The target is a nitrogen regulatory protein of the P-II family from Actinomycetes.

Target sequence: MSHRVVFVVIPDDQEERAISLVEDAGATGVTALSARGVGAHPHKTFFGVRFTGAQSVLMMVVPEEKVQPITDSLHEVLFKRGESHGICFSVPVDQVSMPVSDHGP

Starting binder sequence: SQVQQKQNQAIALKIMLQYFRLQWKESGGFKREDFLNFGDELIKLTESEIEKVIELIENNDFSEEERKILIEVLALMKDVLEELKEARAEVEN

Predicted structure:
């Protein structure tokens, strides 16, 4: 059984809602990052998704089987009225360094 | 704690750098412009997190131990920023 690191990139004004949704779906230890920005970057595109404002990034480590429920919980944040408003992706945990003790305490 | 939170944020930035580089090397389906835009946003995010750590250090009376950890976090974030700029430049050519 493997774990994955899940990243969610969403509008900053959706950060609190997204954290609540993923925690309700079983995520723990959510780390949030947000850029101090001067505001919207009109027509900015990431991987085919148009972003119109400051972005927040959430990171969480979850068991593989929880990736889909967590992604599903974010549907209305990631997808509104036929448009994508964010992205969600994951990477295998064996490709990451974690702040866990590797020699104690 | 605030110190642990900053450590976790630095680790997240490093993982995103590793993801950026891996996806560029292995991606056959993403456009170069998408990677340039993604790289630009990661750079902005990293710069913002660096500024937050600097402000945290300047505006608080941390213990000597805590201050040392935050300086190490700052160094890690600055290393990530430099590597992100290099990786983005590789995409741009």
């Amino acid at each position: 059984m493997s774990h994955r690191v899940v990243f969610v990139v969403i509008p900053d004004d959706q950060e609190e809602r997204a954290i609540s949704l993923v925690e309700d779906a079983g995520a723990t230890g959510v780390t949030a990052l947000s850029a101090r920005g001067v505001g919207a970057h009109p027509h900015k595109t990431f991987f085919g998704v148009r972003f119109t404002g400051a972005q927040s990034v959430l990171m969480m480590v979850v068991p593989e089987e929880k990736v889909q429920p967590i992604t599903d919980s974010l549907h209305e944040v990631l997808f509104k009225r036929g448009e994508s408003h964010g992205i969600c992706f994951s990477v295998p945990v064996d490709q990451v360094s974690m702040p866990v003790s590797d020699h104690g305490p | 704690s605030q110190v642990q939170q900053k450590q976790n944020q630095a680790i997240a930035l490093k993982i995103m750098l590793q993801y950026f580089r891996l996806q560029w090397k292995e991606s056959g389906g993403f456009k170069r412009e998408d990677f340039l835009n993604f790289g630009d946003e990661l750079i902005k995010l990293t710069e913002s997190e660096i500024e937050k750590v600097i402000e945290l250090i300047e505006n608080n009376d941390f213990s000597e131990e805590e201050r040392k950890i935050l300086i190490e976090v700052l160094a890690l974030m600055k290393d990530v920023l430099e590597e992100l700029k290099e990786a983005r430049a590789e995409v741009e050519n």

Nothing was measured at the bench: all structures and effects on binding are computed predictions.

The first variant changed binder Leu13 to Ile and was disfavored by the calculation. Leu13, on helix 1, had rested against target Leu33, whereas the isoleucine variant could not be placed on the target with confidence. Branching next to the backbone may have suited this helical site less well, and the starting design remained the current lead.

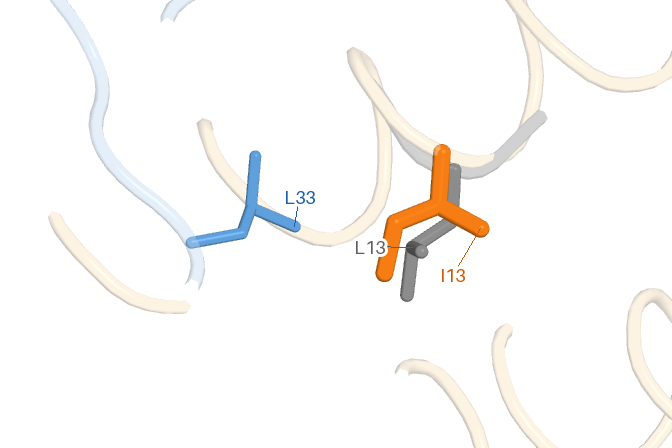
Leu13 to Ile, overlaid on the earlier pose beside target Leu33, with the old side chain gray, the new one orange and the target blue. Here and below, any dashes link polar atoms that lie close in one sampled model; only those that persist from model to model count as bonds in the text.

The calculation also went against Phe35 to Met, on the binder's helix 2. The phenylalanine had packed against Phe47 in a target loop, and no reliable pose emerged without it. A flexible methionine was probably a poor substitute for one aromatic ring meeting another.

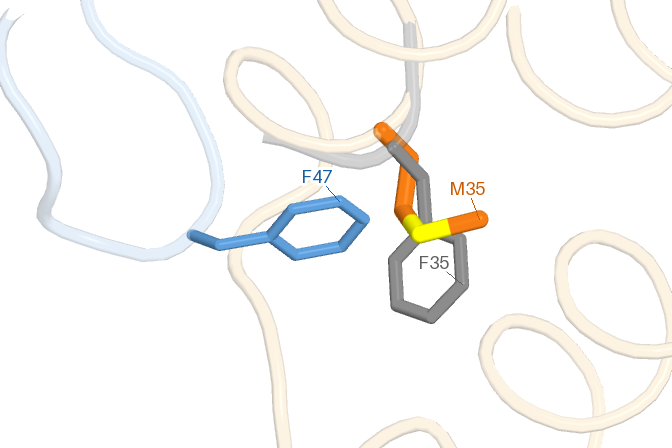
Binder Phe35 to Met, with target Phe47.

Tyr19 to Ala, on helix 1, was strongly favored. The tyrosine had lain against target Phe89 and Val91; alanine kept Val91 and met Phe7 instead. Elsewhere, binder Ala12, Ile15 and Leu22 gained contacts with target Thr31, Met59 and Gln95, respectively. This suggests that the bulky ring had propped the helix away from the target's strands, and that a methyl group let it settle. The variant became the current lead.

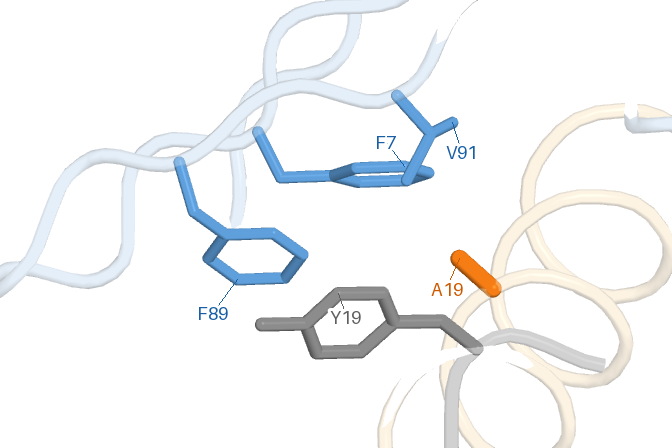
Binder Tyr19 to Ala among target Phe7, Phe89 and Val91.

On that background, binder Gln18 to Met was heavily disfavored. This helix 1 glutamine had packed against target Val96 and Ser97 and hydrogen-bonded to the Ser97 backbone. Methionine has no amide to make that bond, which may be why the variant had no dependable placement.

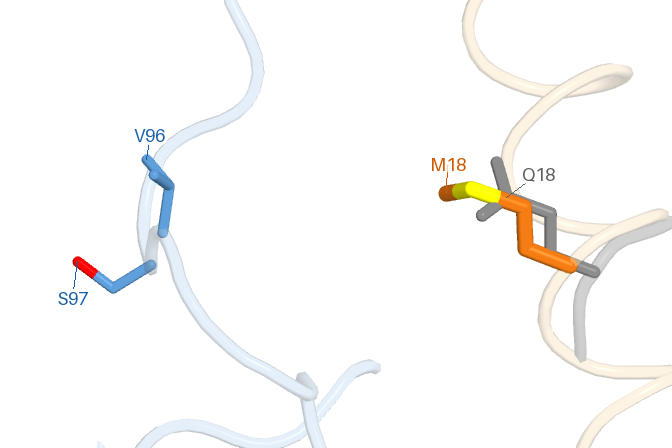
Binder Gln18 to Met beside target Val96 and Ser97.

Changing Lys52 to Gly on helix 2 was also disfavored by a wide margin. The lysine had hydrogen-bonded to both the backbone and side chain of target Ser34 and leaned on Arg36. Glycine held no lasting contact, and the salt bridge from binder Glu55 to target Arg36 disappeared too. Besides removing these polar links, glycine may have loosened the helix.

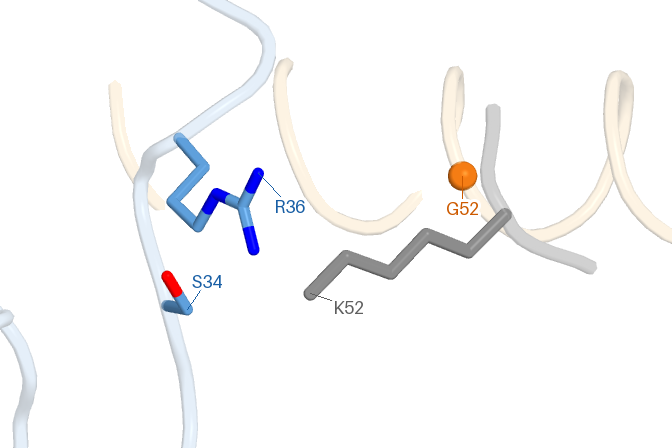
Binder Lys52 to Gly, with target Ser34 and Arg36.

One turn earlier, binder Glu49 to Ser was strongly disfavored. Glutamate had covered target Leu33 and hydrogen-bonded to the Ser34 backbone, while serine only grazed Leu33. Binder Ser48 picked up target Val38, but binder Lys52 lost its bond to the Ser34 side chain and its contact with Arg36, and the Glu55 salt bridge broke. Serine was probably too short to support this polar network.

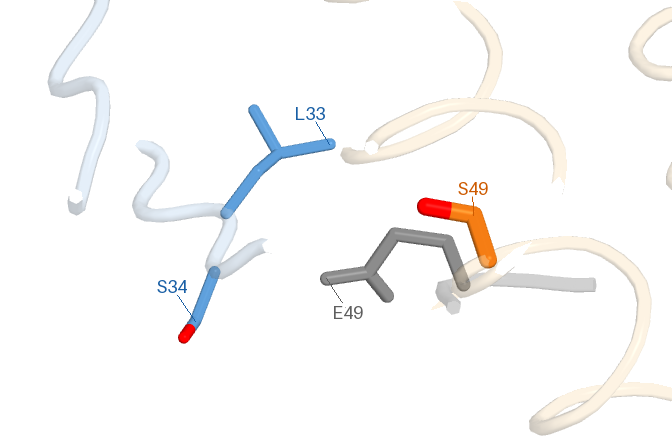
Binder Glu49 to Ser next to target Leu33 and Ser34.

The calculation greatly favored Glu41 to Phe, on helix 2. Glutamate had formed a salt bridge with target Lys44 and touched Phe46. Phenylalanine gave up the bridge, kept Phe46 and reached target Val9, Gln55 and Val57. This largely nonpolar patch apparently preferred a hydrophobic side chain to a carboxylate. Phe41 joined Ala19 in the current lead.

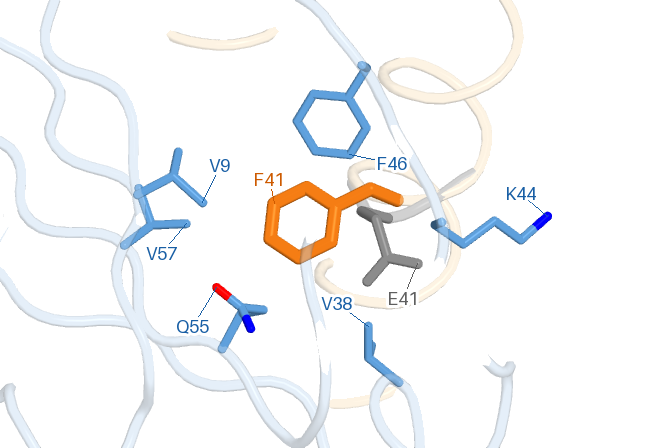
Binder Glu41 to Phe amid target Val9, Lys44, Phe46, Gln55 and Val57.

Gln23 to Ser, on helix 1, was neither favored nor disfavored. Glutamine's packing against target Val91 dwindled to a faint touch with serine, so that contact seemed to contribute little. The mutation was not kept.

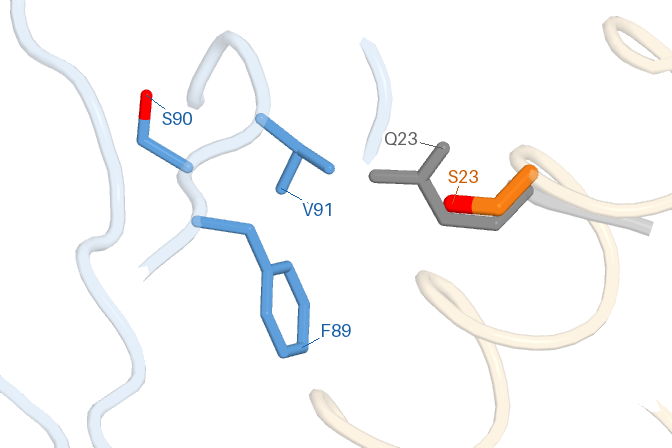
Binder Gln23 to Ser near target Phe89, Ser90 and Val91.

The next variant combined two helix 1 mutations, Met16 to Leu and Gln23 to Met, and was favored. Leu16 retained the contact with target Phe7 but not Val57, while position 23 switched from target Val91 to Phe89, a plausible partner for methionine's sulfur-containing chain. Binder Gln18 gained a hydrogen bond to the target Ser97 side chain, and binder Asp40 and Glu51 formed salt bridges with target Lys44 and Arg36, respectively. Neither mutation was tested alone, so the gain could not be assigned to either. Both passed into the current lead.

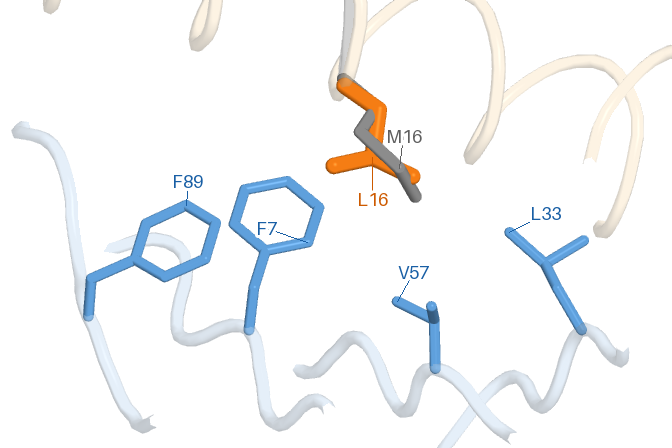
Binder Met16 to Leu, with target Phe7, Leu33, Val57 and Phe89.

Binder Leu16 to Arg was sharply disfavored. Leucine had sat against target Phe7, and with arginine the calculation found no convincing arrangement of the complex. The likely difficulty was burying a long, charged side chain on a hydrophobic surface.

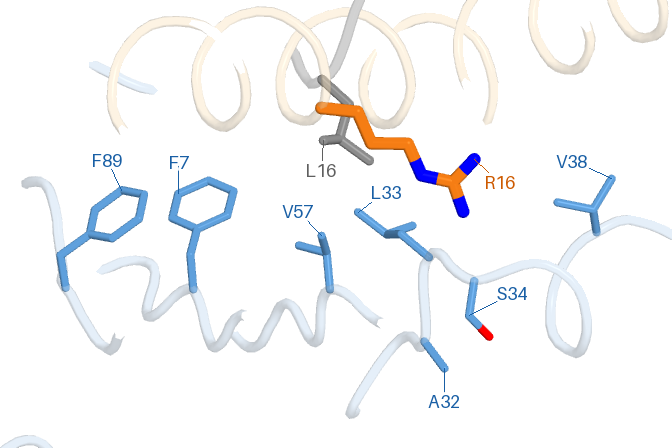
Binder Leu16 to Arg, with target residues including Phe7, Leu33, Val57 and Phe89.

At the same position, Leu16 to Ile came out about level with the current lead. Isoleucine still packed against target Phe7, although binder Ile15 lost its own contact with that ring and binder Glu51 lost its bridge to target Arg36. Nonpolar character seemed to matter more here than branching. Leucine stayed.

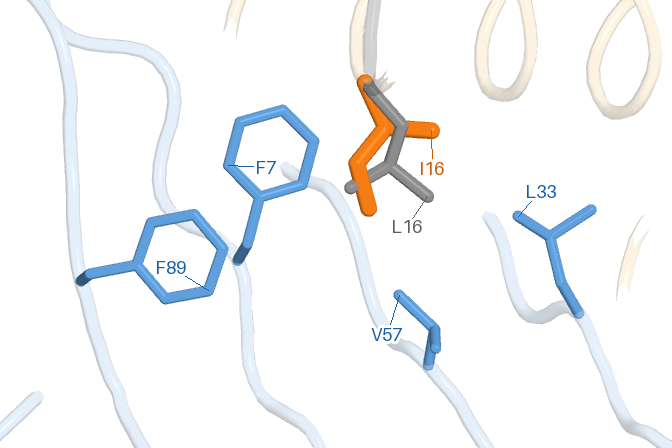
Binder Leu16 to Ile among target Phe7, Leu33, Val57 and Phe89.

The calculation was indifferent to Glu51 to His, on helix 2. The salt bridge to target Arg36 vanished and histidine found no steady partner, while binder Ser48 gained a hydrogen bond to the target Ser34 backbone. Either the bridge was worth little or the new bond offset its loss. The current lead kept Glu51.

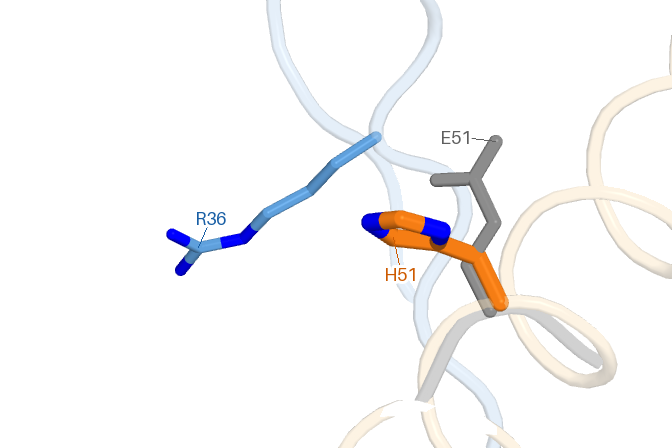
Binder Glu51 to His beside target Arg36.

Asp40 to Ser, also on helix 2, made no appreciable difference and was not carried forward. Aspartate had paired with target Lys44, whereas serine made no persistent contact; again binder Ser48 bonded to the target Ser34 backbone. This salt bridge also appeared dispensable, as ion pairs competing with water often are.

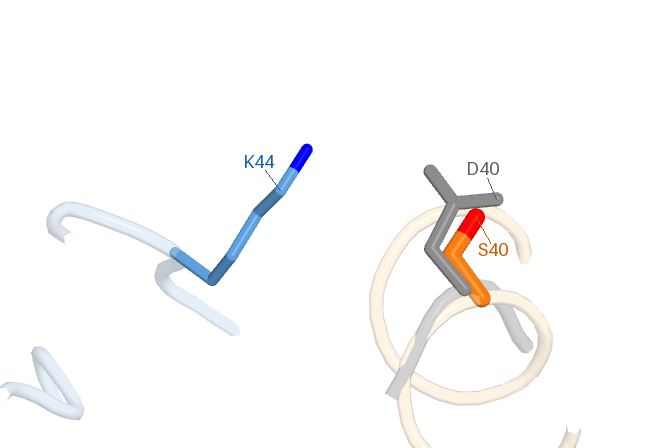
Binder Asp40 to Ser, with target Lys44.

No clear preference emerged for binder Ser48 to Leu. This helix 2 serine had touched target Ala35 and Arg36 and hydrogen-bonded to the Arg36 backbone, while leucine kept only Ala35. Binder Leu16 gained target Val57, but binder Gln18, Leu45 and Glu51 lost interactions with target Ser97, Ser34 and Arg36, respectively. The contacts did not explain why those losses cost so little. Serine was retained.

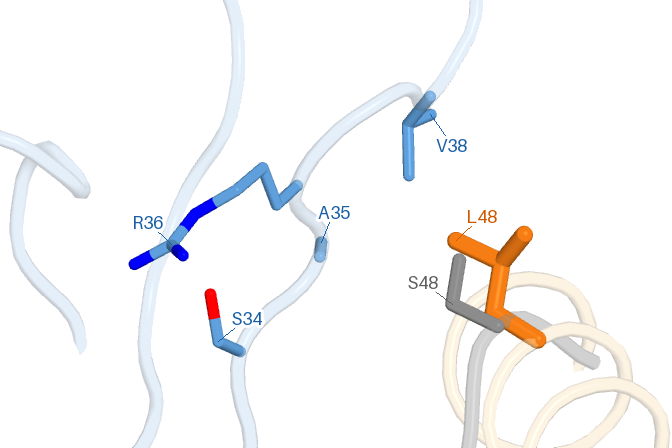
Binder Ser48 to Leu alongside target Ser34, Ala35, Arg36 and Val38.

Binder Phe41 to Val was about as well favored as the current lead, which stayed unchanged. The ring had by now been touching target Val9, Phe46, Phe51, Gln55 and Val57; valine kept Phe46 and Gln55 and added target Lys44. The binder's own Lys44 gained contacts with target Ala40 and His41, and its Ser48 bonded to the target Ser34 backbone, while its Glu51, Lys52 and Glu55 lost polar links. The earlier gain over glutamate therefore probably reflected hydrophobicity more than a need for an aromatic ring.

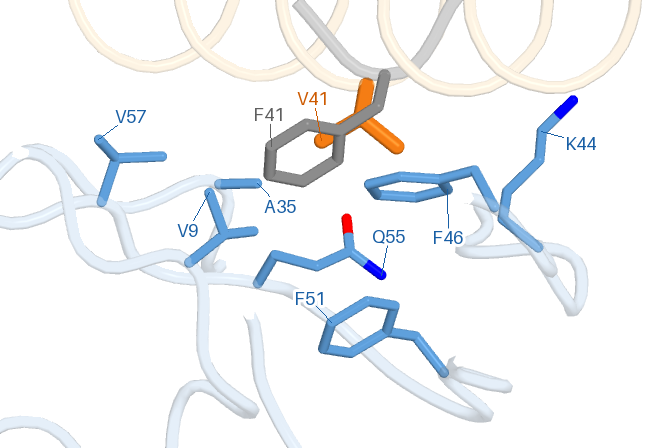
Binder Phe41 to Val amid target Val9, Lys44, Phe46, Phe51, Gln55 and Val57.

Ile15 to Lys, on helix 1, left the calculation essentially unmoved and was not adopted. Isoleucine had contacted target Phe7, Met59, Val96 and Met98, of which lysine kept only Met59. Binder Ile11 lost target Pro99 and binder Glu51 lost its salt bridge, while binder Leu16 gained target Val57. Lysine's aliphatic stem may have partly substituted, but the contacts did not readily account for this tolerance.

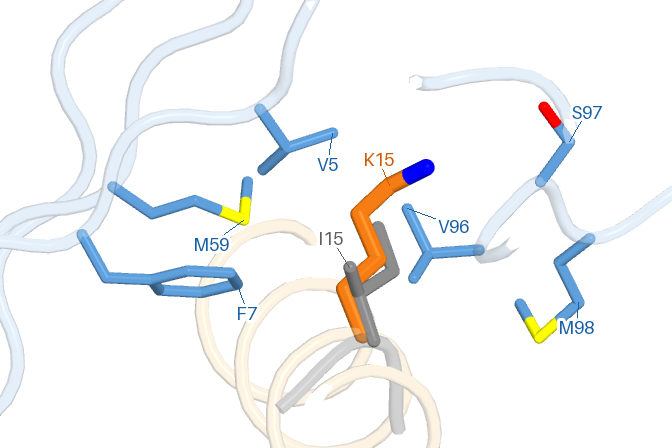
Binder Ile15 to Lys, with target residues including Phe7, Met59, Val96 and Met98.

The best design overall carried Met16 to Leu, Tyr19 to Ala, Gln23 to Met and Glu41 to Phe. It was strongly favored over the start, and its interface was predicted with confidence.

Final binder sequence: SQVQQKQNQAIALKILLQAFRLMWKESGGFKREDFLNFGDFLIKLTESEIEKVIELIENNDFSEEERKILIEVLALMKDVLEELKEARAEVEN

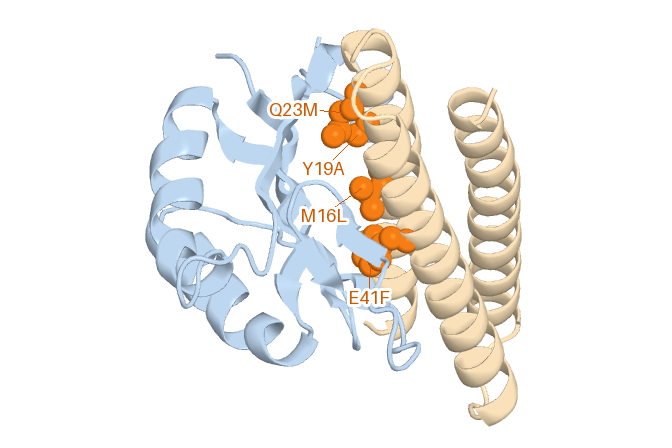
The whole final complex, with the target pale blue, the binder pale orange and the side chains that differ from the start as orange spheres.

Against this target, the predictions favor two helices that cover the hydrophobic strands and hydrogen-bond to the neighboring backbone. On binder helix 1, that means a small alanine at 19 against target Phe7 and Val91, leucine at 13, leucine or isoleucine at 16, and glutamine at 18 to reach the target Ser97 backbone. Methionine at 23 has support only together with Leu16. On helix 2, they favor phenylalanine at 35 against target Phe47, a hydrophobic residue such as phenylalanine or valine at 41, and the long polar side chains of Glu49 and Lys52 to engage target Ser34.

Binder positions 15, 23, 40, 48 and 51 each tolerated a substitution, and the salt bridges from 40 and 51 appear individually optional. For predicted binding, the things to avoid are a bulky tyrosine at 19, arginine at 16, glutamate at 41, and short replacements at 49 or 52. Even the modest-looking changes to isoleucine at 13 and to methionine at 18 or 35 were disfavored.